# Side-chain edits in a minibinder against a Bacillus exosporium protein

A phenylalanine on one of the target's strands marks this site, offering its aromatic ring to the binder's second and third helices. The target is an exosporium leader peptide-containing protein from Bacillus, possibly a single domain of it, and the binder is a helical protein of 88 residues.

Target sequence: MDEFLSFAALNPGSIGPTLPPVQPFQFPTGPTGSTGPTGPTGPTGFSLPAGPASITLTSNDTTACVSTQGNNTLFFSSQVLVNGSPTPGVVVSFSFSNPPLAFMVPLAVITNASGNFTAVFLAANGPGTVTVTASLLDSPGTMASVIITIVNCP

Starting binder sequence: QFLYSEEELKERFDAVMKETRDYYLEQSLLLSDEIIKKFFELMKEGPDAAQAFLKKSGLTIEEKKTLIWVAFYMEFNPDAYWEWRRKQ

Here is the predicted structure of the unmutated complex.
């Protein structure tokens, strides 16, 4: 059943612990309720409003180490804007330049009411560099990347 | 602005999670209630607290993935996870 999101299209050749996305972990915010929406509701699985879209991607560090006892996790956060406005409900997926150096949990996410998401990068192999790319599932040309350096833990 | 109700966001989340949900729920049984609850609280505090815990935890990569996944799942389904776990 491929109702809202296509799972197989994200990484069909990858087996093992590749995971489907979960909604970003929300940090405390104040907004409740919003003014009435005016944009179109897309068809099945596509909800991006018309107009230019952008995504930002940051991490809380650019270096991780590969070890169960080391700093092998990095927290990524992002915001999606459509027509300059933070846009909720947008599906974002992650990819790497050199699998299998790392995992992303979740591998794709849905933006929250503030248009934001969070995901966690786990270094699994290395040393090396990996480019982490977040892209909009419904508009894959809209993307952002961060380069992570993976080292051996001291 | 496009808005989704909390219920619509939950439905999209559940649809996305459906194929791996059984795997991570089963893996979570290998972790204690206490570590799952502790990590979820740290995730609510923010990324620095959660990262510091994972760094010092000694957990395997698979255990870390499971904790993180369950924390995201509990964000949208807090009572559903514990209800399911009690029946195991």
């Amino acid at each position: 059943m491929d109702e809202f999101l296509s799972f197989a299209a994200l990484n069909p050749g990858s087996i093992g612990p590749t995971l489907p996305p979960v909604q970003p972990f929300q940090f405390p915010t104040g907004p409740t309720g919003s003014t009435g929406p005016t944009g179109p509701t897309g068809p099945t699985g596509f909800s991006l409003p018309a107009g230019p879209a952008s995504i930002t991607l940051t991490s809380n560090d650019t270096t991780a180490c590969v070890s169960t006892q080391g700093n092998n996790t990095l927290f990524f956060s992002s915001q999606v804007l459509v027509n300059g406005s933070p846009t909720p409900g947008v599906v974002v997926s992650f990819s790497f330049s050199n699998p299998p150096l790392a995992f992303m949990v979740p591998l794709a996410v849905i933006t929250n009411a503030s248009g934001n998401f969070t995901a966690v990068f786990l270094a699994a192999n290395g040393p090396g560099t990996v480019t982490v790319t977040a892209s909009l599932l419904d508009s894959p040309g809209t993307m952002a990347s961060v380069i992570i350096t993976i080292v051996n833990c001291p | 602005q496009f808005l989704y109700s909390e219920e619509e966001l939950k439905e999209r989340f559940d649809a996305v999670m459906k194929e791996t949900r059984d795997y991570y729920l089963e893996q979570s049984l290998l972790l204690s209630d206490e570590i799952i609850k502790k990590f979820f609280e740290l995730m609510k505090e923010g990324p620095d607290a959660a990262q510091a815990f994972l760094k010092k935890s000694g957990l395997t990569i698979e255990e870390k993935k499971t904790l993180i996944w369950v924390a995201f799942y509990m964000e949208f389904n807090p009572d559903a996870y514990w209800e399911w776990r009690r029946k195991q």

All structures and outcomes here are computed, and none is measured.

Besides covering that ring, target Phe75, the starting binder lays helix 4 across target Phe103, Val105, Val120 and Leu122, while helix 1 reaches target Gly89 and Ile110. Each candidate is built on and compared with the reference, the best design so far. All edits are to the binder.

## 1. Leu3Ala

Leu3, in the binder's N-terminal loop, only grazes target Pro37 and Pro88. What Leu3Ala produces is tighter predicted binding. Alanine keeps no lasting contact, and the binder shifts on the target. Removing a poorly engaged side chain may let the loop settle, although the contacts do not explain the gain. This candidate becomes the reference.

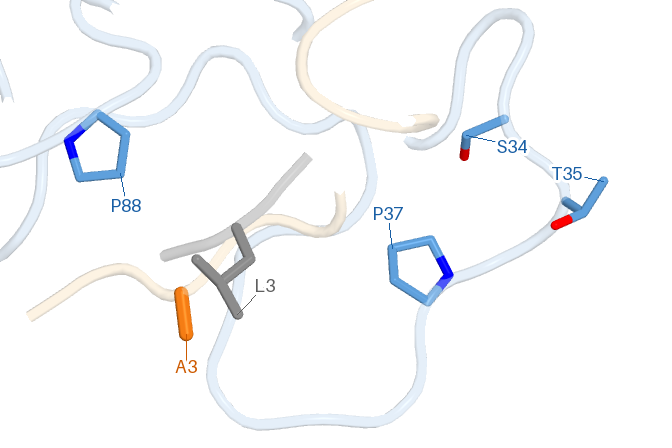
Leu3Ala near target Pro37 and Pro88, with the old side chain gray, the new one orange and target residues blue. In every panel, a dashed line is a polar contact in that particular model; the text goes by what most predictions agree on, which may be fewer bonds.

## 2. Phe72Ile

Phe72 on helix 4 rests against target Pro106, Thr118, Ala119 and Val120. With Phe72Ile in place, modelled binding is about the same as for the reference. Isoleucine retains only Pro106, but the binder moves, bringing its Leu54 to target Phe75 and its Phe76 to target Asn112. These gains may offset the lost ring. The edit is set aside.

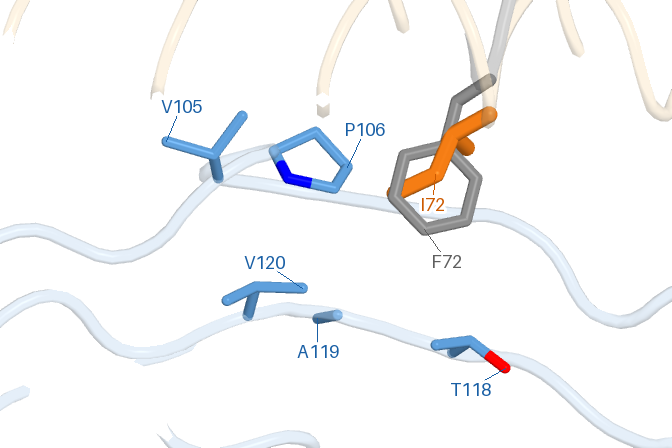
Phe72Ile beside target Pro106, Thr118, Ala119 and Val120.

## 3. Phe2Ser

Phe2, in the N-terminal loop, lies against target Pro49 and Thr87. The Phe2Ser candidate and the reference are predicted to bind about equally. Serine finds no stable partner in the shifted complex, which suggests that the ring's packing contributes little here. Phe2 stays.

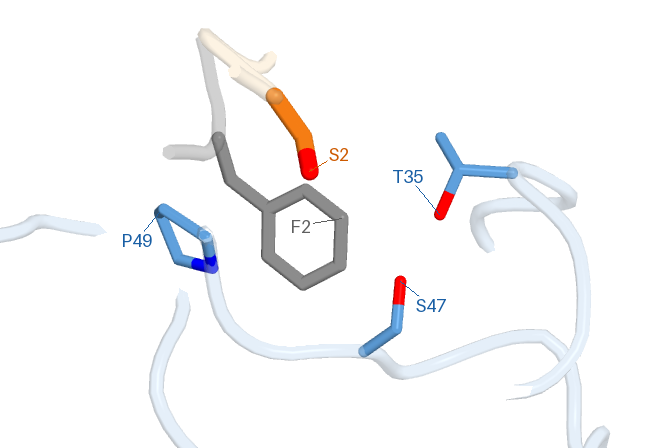
Phe2Ser near target Ser47 and Pro49, with the old binder laid onto the new pose.

## 4. Tyr23Trp

Tyr23 on helix 1 has no persistent contact with the target. For the Tyr23Trp candidate, computed affinity holds steady. Tryptophan also stays unengaged, although the binder repositions and its Glu8 meets target Phe46. A larger ring probably adds little without a surface to cover. The reference is unchanged.

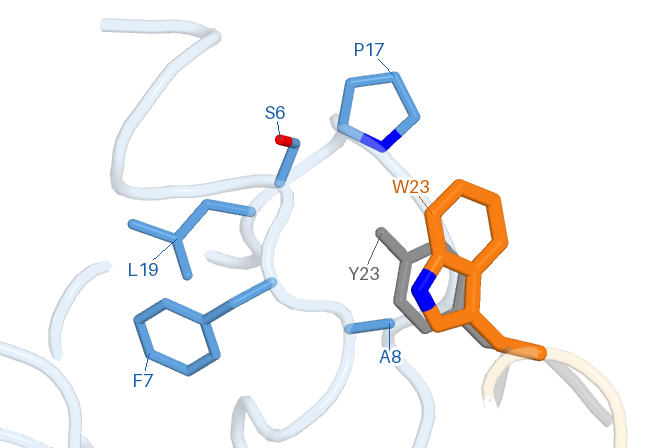
Tyr23Trp with target Phe7, Pro17 and Leu19.

## 5. Tyr4Leu+Glu19Pro+Phe72Ile

Tyr4 in the N-terminal loop touches target Pro88 and Gly89, Glu19 on helix 1 has no steady partner, and Phe72 on helix 4 covers target Pro106 and Thr118 to Val120. Per the model, binding after Tyr4Leu+Glu19Pro+Phe72Ile moves upward relative to the reference.

Leu4 keeps target Pro88, Pro19 meets target Phe25, and Ile72 keeps target Pro106. As the binder shifts, its Leu9 reaches target Asn112, its Val16 reaches target Phe27, and its Arg12 hydrogen-bonds to the backbone of target Ser47. Proline can bend a helix and may reseat helix 1, but no single edit can take the credit, and Phe72Ile alone is neutral. All three are carried forward.

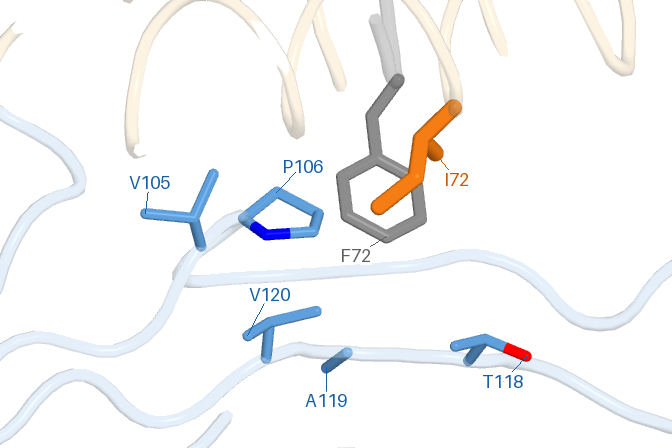
The Phe72Ile edit of this candidate, with target Pro106, Thr118 and Val120.

## 6. Arg12Ser

Arg12 on helix 1 packs against target Phe46, Gly89 and Ile110, and hydrogen-bonds to the Ser47 side chain and the backbones of Ser47 and Gly89. Predicted binding after Arg12Ser is weaker. Serine touches only Phe46, and the binder moves, its Phe2 leaving target Ser47 and Leu48 and its Leu4 leaving target Pro88. Serine is probably too short to bridge these target loops as arginine does. Arg12 stays.

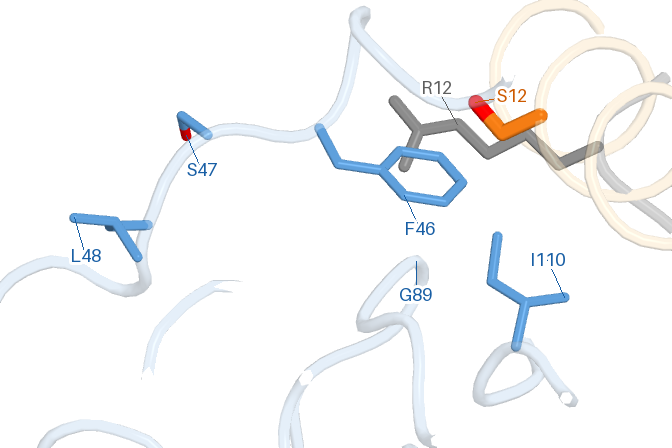
Arg12Ser among target Phe46, Ser47, Gly89 and Ile110.

## 7. Glu62Gln

Glu62 on helix 4 just brushes target Asn11. What Glu62Gln produces in the model is essentially unaltered binding. Glutamine skims target Gly16, and binder Phe2 picks up target Ser34. The negative charge appears to matter little at this peripheral position, and the edit is not kept.

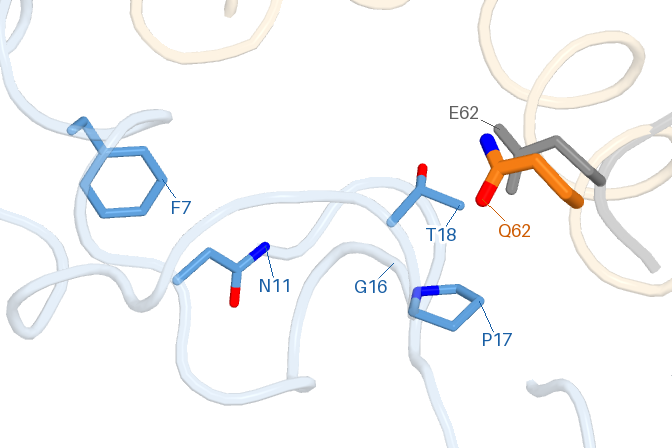
Glu62Gln near target Asn11, Gly16 and Pro17.

## 8. Arg12Tyr+Tyr23Val+Ile61Val

On helix 1, Arg12 bridges target Ser47 and Gly89, while Tyr23 now lightly touches target Leu10 and Asn11. Ile61 on helix 4 sits against target Phe103 and Ala124. With Arg12Tyr+Tyr23Val+Ile61Val in place, binding is predicted to be weaker than for the reference.

Tyr12 packs against target Phe46, Gly89, Val91 and Ile110 but makes none of arginine's hydrogen bonds. Val23 has no lasting contact, and Val61 keeps only target Phe103. The binder shifts, and its Phe2, Leu4 and Val16 lose packing. The missing hydrogen bonds are a plausible cause, consistent with Arg12Ser, although the other edits may contribute. None is carried forward.

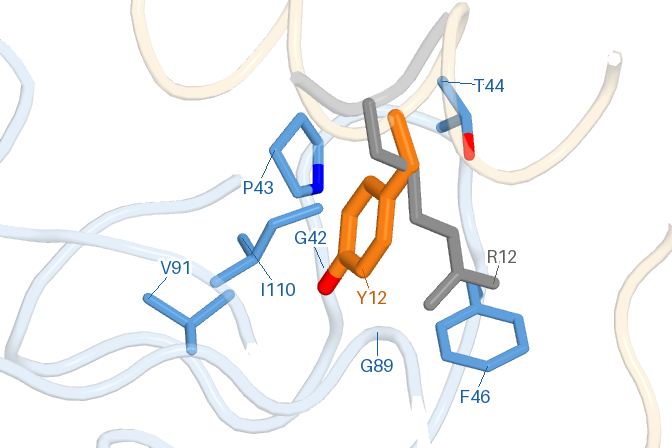
Arg12Tyr with target Phe46, Gly89, Val91 and Ile110.

## 9. Phe13Met

Phe13 on helix 1 leans on target Ile110. Set against the reference, the Phe13Met candidate is expected to bind about as well. Methionine reaches both Val109 and Ile110 of the target, while binder Leu9 loses target Asn112. A long, flexible nonpolar chain seems an adequate substitute for the ring. The reference keeps Phe13.

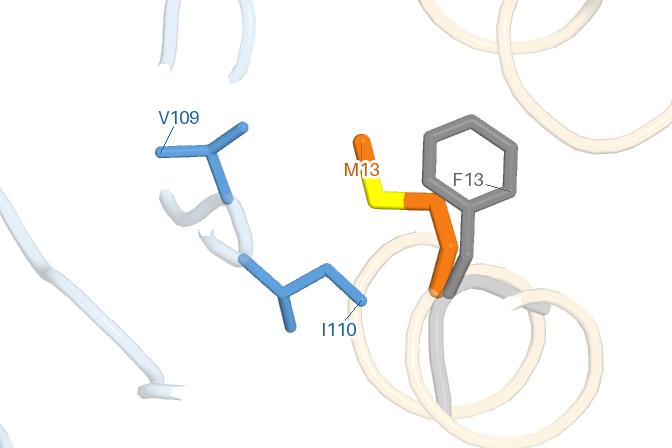
Phe13Met beside target Val109 and Ile110.

## 10. Phe13Val

The same ring, resting on target Ile110, now gives way to valine. For the Phe13Val candidate, predicted affinity declines sharply. Valine still touches Ile110, but the binder moves. Its Arg12 loses the backbone hydrogen bonds to target Ser47 and Gly89, and its Phe2 leaves target Leu48, although its Lys55 gains target Gly70. Short, branched valine may fail to hold helix 1 at the spacing that phenylalanine and methionine both allow. The edit is dropped.

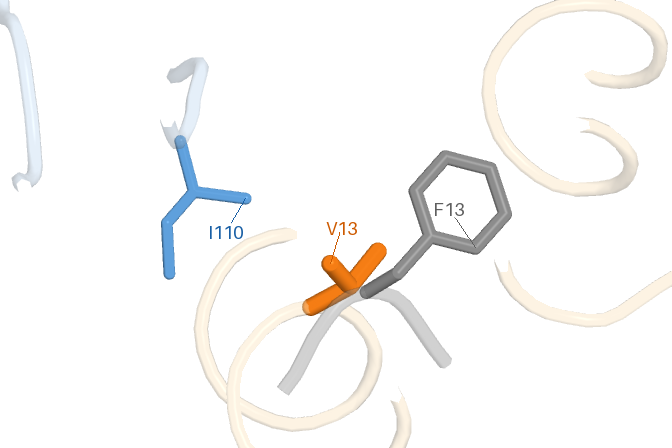
Phe13Val beside target Ile110.

## 11. Leu59Ser

Leu59, in the loop before helix 4, makes only glancing contact with target Thr68. Computed binding after Leu59Ser is about the same. Serine has no stable target partner, and there is probably little packing to lose here. Leu59 stays.

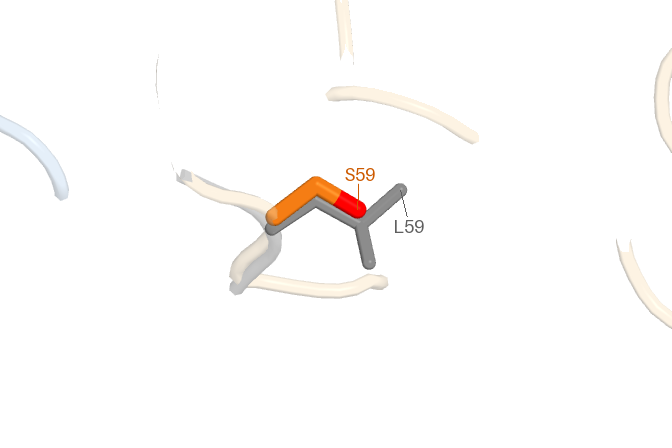
Leu59Ser, with no target residue close enough to be drawn.

## 12. Val16Gln

Val16 on helix 1 nestles among target Phe27, Val91, Ala108, Val109 and Ile110. What Val16Gln produces is weaker predicted binding. Glutamine retains only Val91. In the altered pose, binder Phe2 leaves target Ser47 and Leu48, and binder Arg12 loses its bond to the Ser47 backbone. A longer side chain ending in a polar amide probably fits this nonpolar patch poorly. Val16 stays.

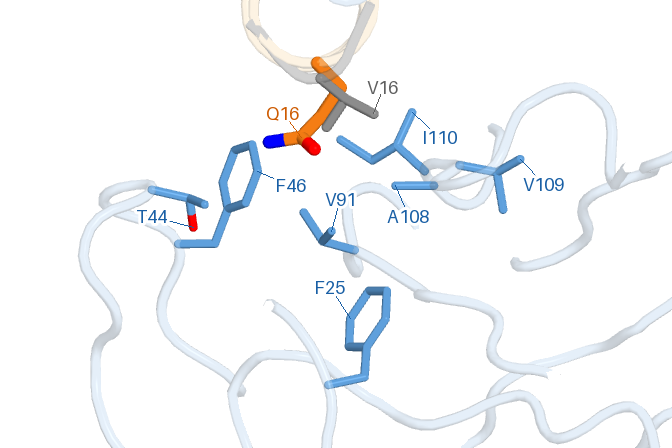
Val16Gln with target Val91, Ala108, Val109 and Ile110.

## 13. Ile68Ala

Ile68 on helix 4 contacts the target's strands at Val105, Val120 and Leu122. With Ile68Ala in place, modelled binding is stronger than for the reference. Alanine touches only Val120, while binder Phe39 gains contact with target Phe75. Alanine suits helices, and its small size may relieve crowding and let neighbouring side chains settle against the strands. This candidate becomes the reference.

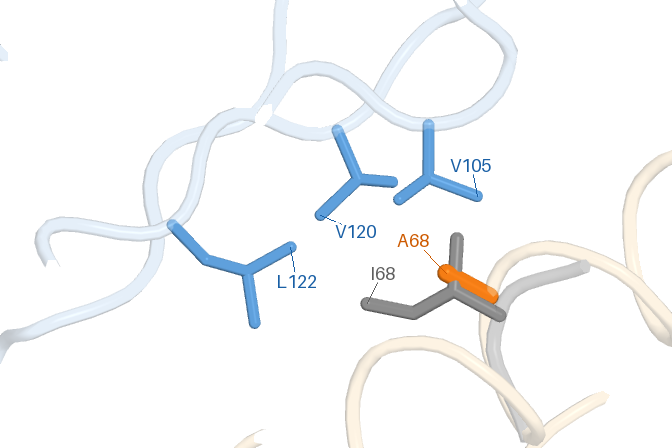
Ile68Ala facing target Val105, Val120 and Leu122.

## 14. Val16Tyr

In the new reference, Val16 on helix 1 touches target Phe27, Val91, Ala108 and Val109. Compared with the reference, the Val16Tyr candidate is predicted to bind more weakly. Tyrosine keeps only Val91 from that patch and extends to target Leu137. The binder shifts, and its Ile61 gains target Leu122, but its Phe2 and Leu4 lose packing. Together with Val16Gln, this suggests that the patch prefers a compact nonpolar residue. The edit is not kept.

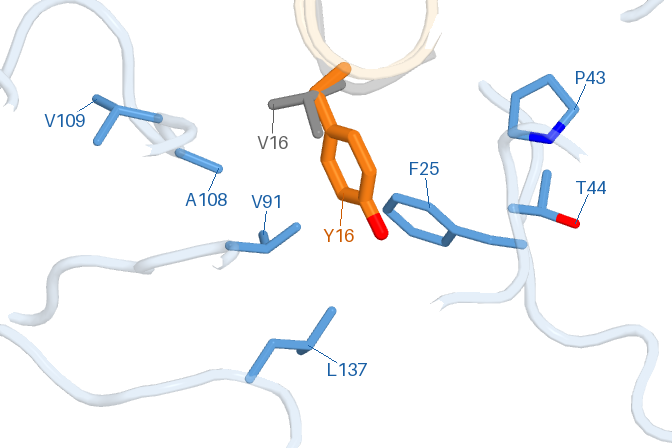
Val16Tyr with target Val91, Ala108, Val109 and Leu137.

## 15. Asp48Phe

Asp48 on helix 3 hydrogen-bonds to target Asn60. Per the model, binding after Asp48Phe moves neither up nor down to any clear degree. Phenylalanine lies against the same asparagine, so packing may roughly compensate for the lost hydrogen bond. Asp48 stays.

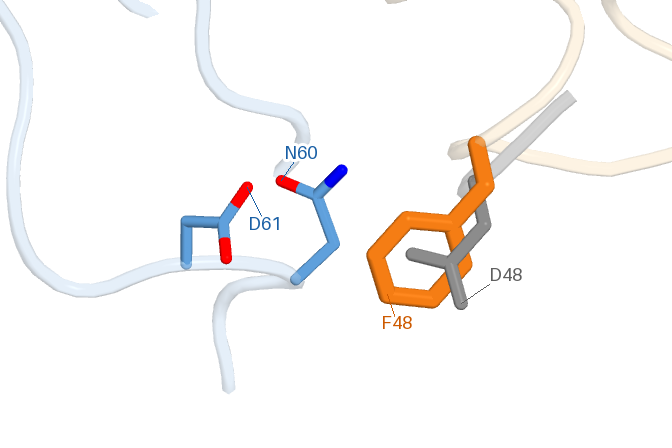
Asp48Phe near target Asn60 and Asp61.

## 16. Pro47Tyr

Pro47 on helix 3 rests on target Asn60 and Phe75. Predicted binding after Pro47Tyr is about the same. Tyrosine keeps both partners, adds target Ser77 and Thr118, and hydrogen-bonds to the latter. Binder Leu54 meanwhile loses target Phe75, which may cancel the benefit. The reference stands.

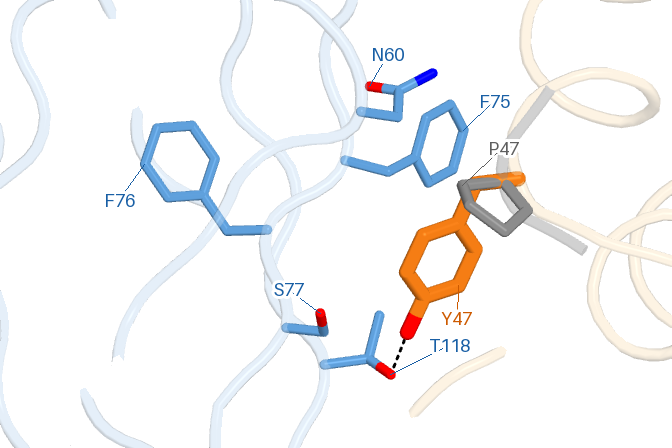
Pro47Tyr with target Asn60, Phe75, Ser77 and Thr118.

## The final design and what the target favors

The best design is candidate 13, which carries Leu3Ala+Tyr4Leu+Glu19Pro+Ile68Ala+Phe72Ile. It is predicted to bind far better than the start, and its interface is modelled with confidence.

Final binder sequence: QFALSEEELKERFDAVMKPTRDYYLEQSLLLSDEIIKKFFELMKEGPDAAQAFLKKSGLTIEEKKTLAWVAIYMEFNPDAYWEWRRKQ

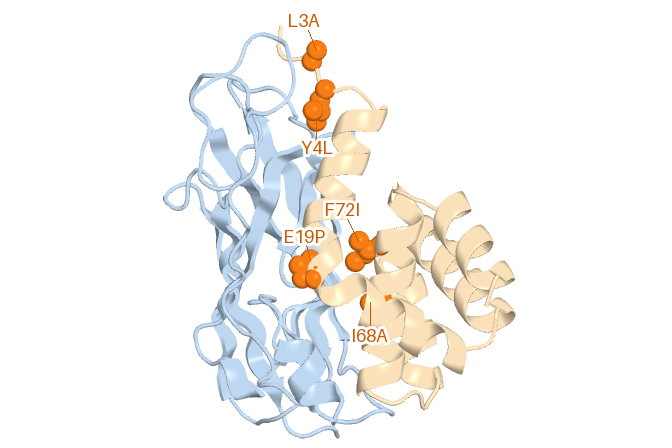
The whole final complex, with the target pale blue, the binder pale orange and side chains that differ from the start as orange spheres.

The predictions favor a helix 1 anchored at binder positions 12, 13 and 16. Arginine suits position 12, where it hydrogen-bonds to target Ser47 and Gly89. Position 13 calls for a large nonpolar side chain, phenylalanine or methionine, against target Ile110. Position 16 does best with compact valine among target Phe27, Val91, Ala108 and Val109.

Across the strands, the favored design surrounds target Phe75 with binder Phe39, Met43, Pro47, Ala50, Gln51 and Leu54. Binder Ile61, Lys64, Lys65 and Trp69 cover the patch formed by target Phe103, Val105 and Leu122, although most of these binder positions are untested. Alanine is favored over the larger starting residues at positions 3 and 68, while Leu4, Pro19 and Ile72 are supported only as a group. The single edits tried at positions 2, 23, 47, 48, 59 and 62 make little predicted difference.

The predictions argue against giving up the hydrogen bonds of binder Arg12, against longer, polar-tipped residues at position 16 and, most strongly, against shortening position 13 to valine.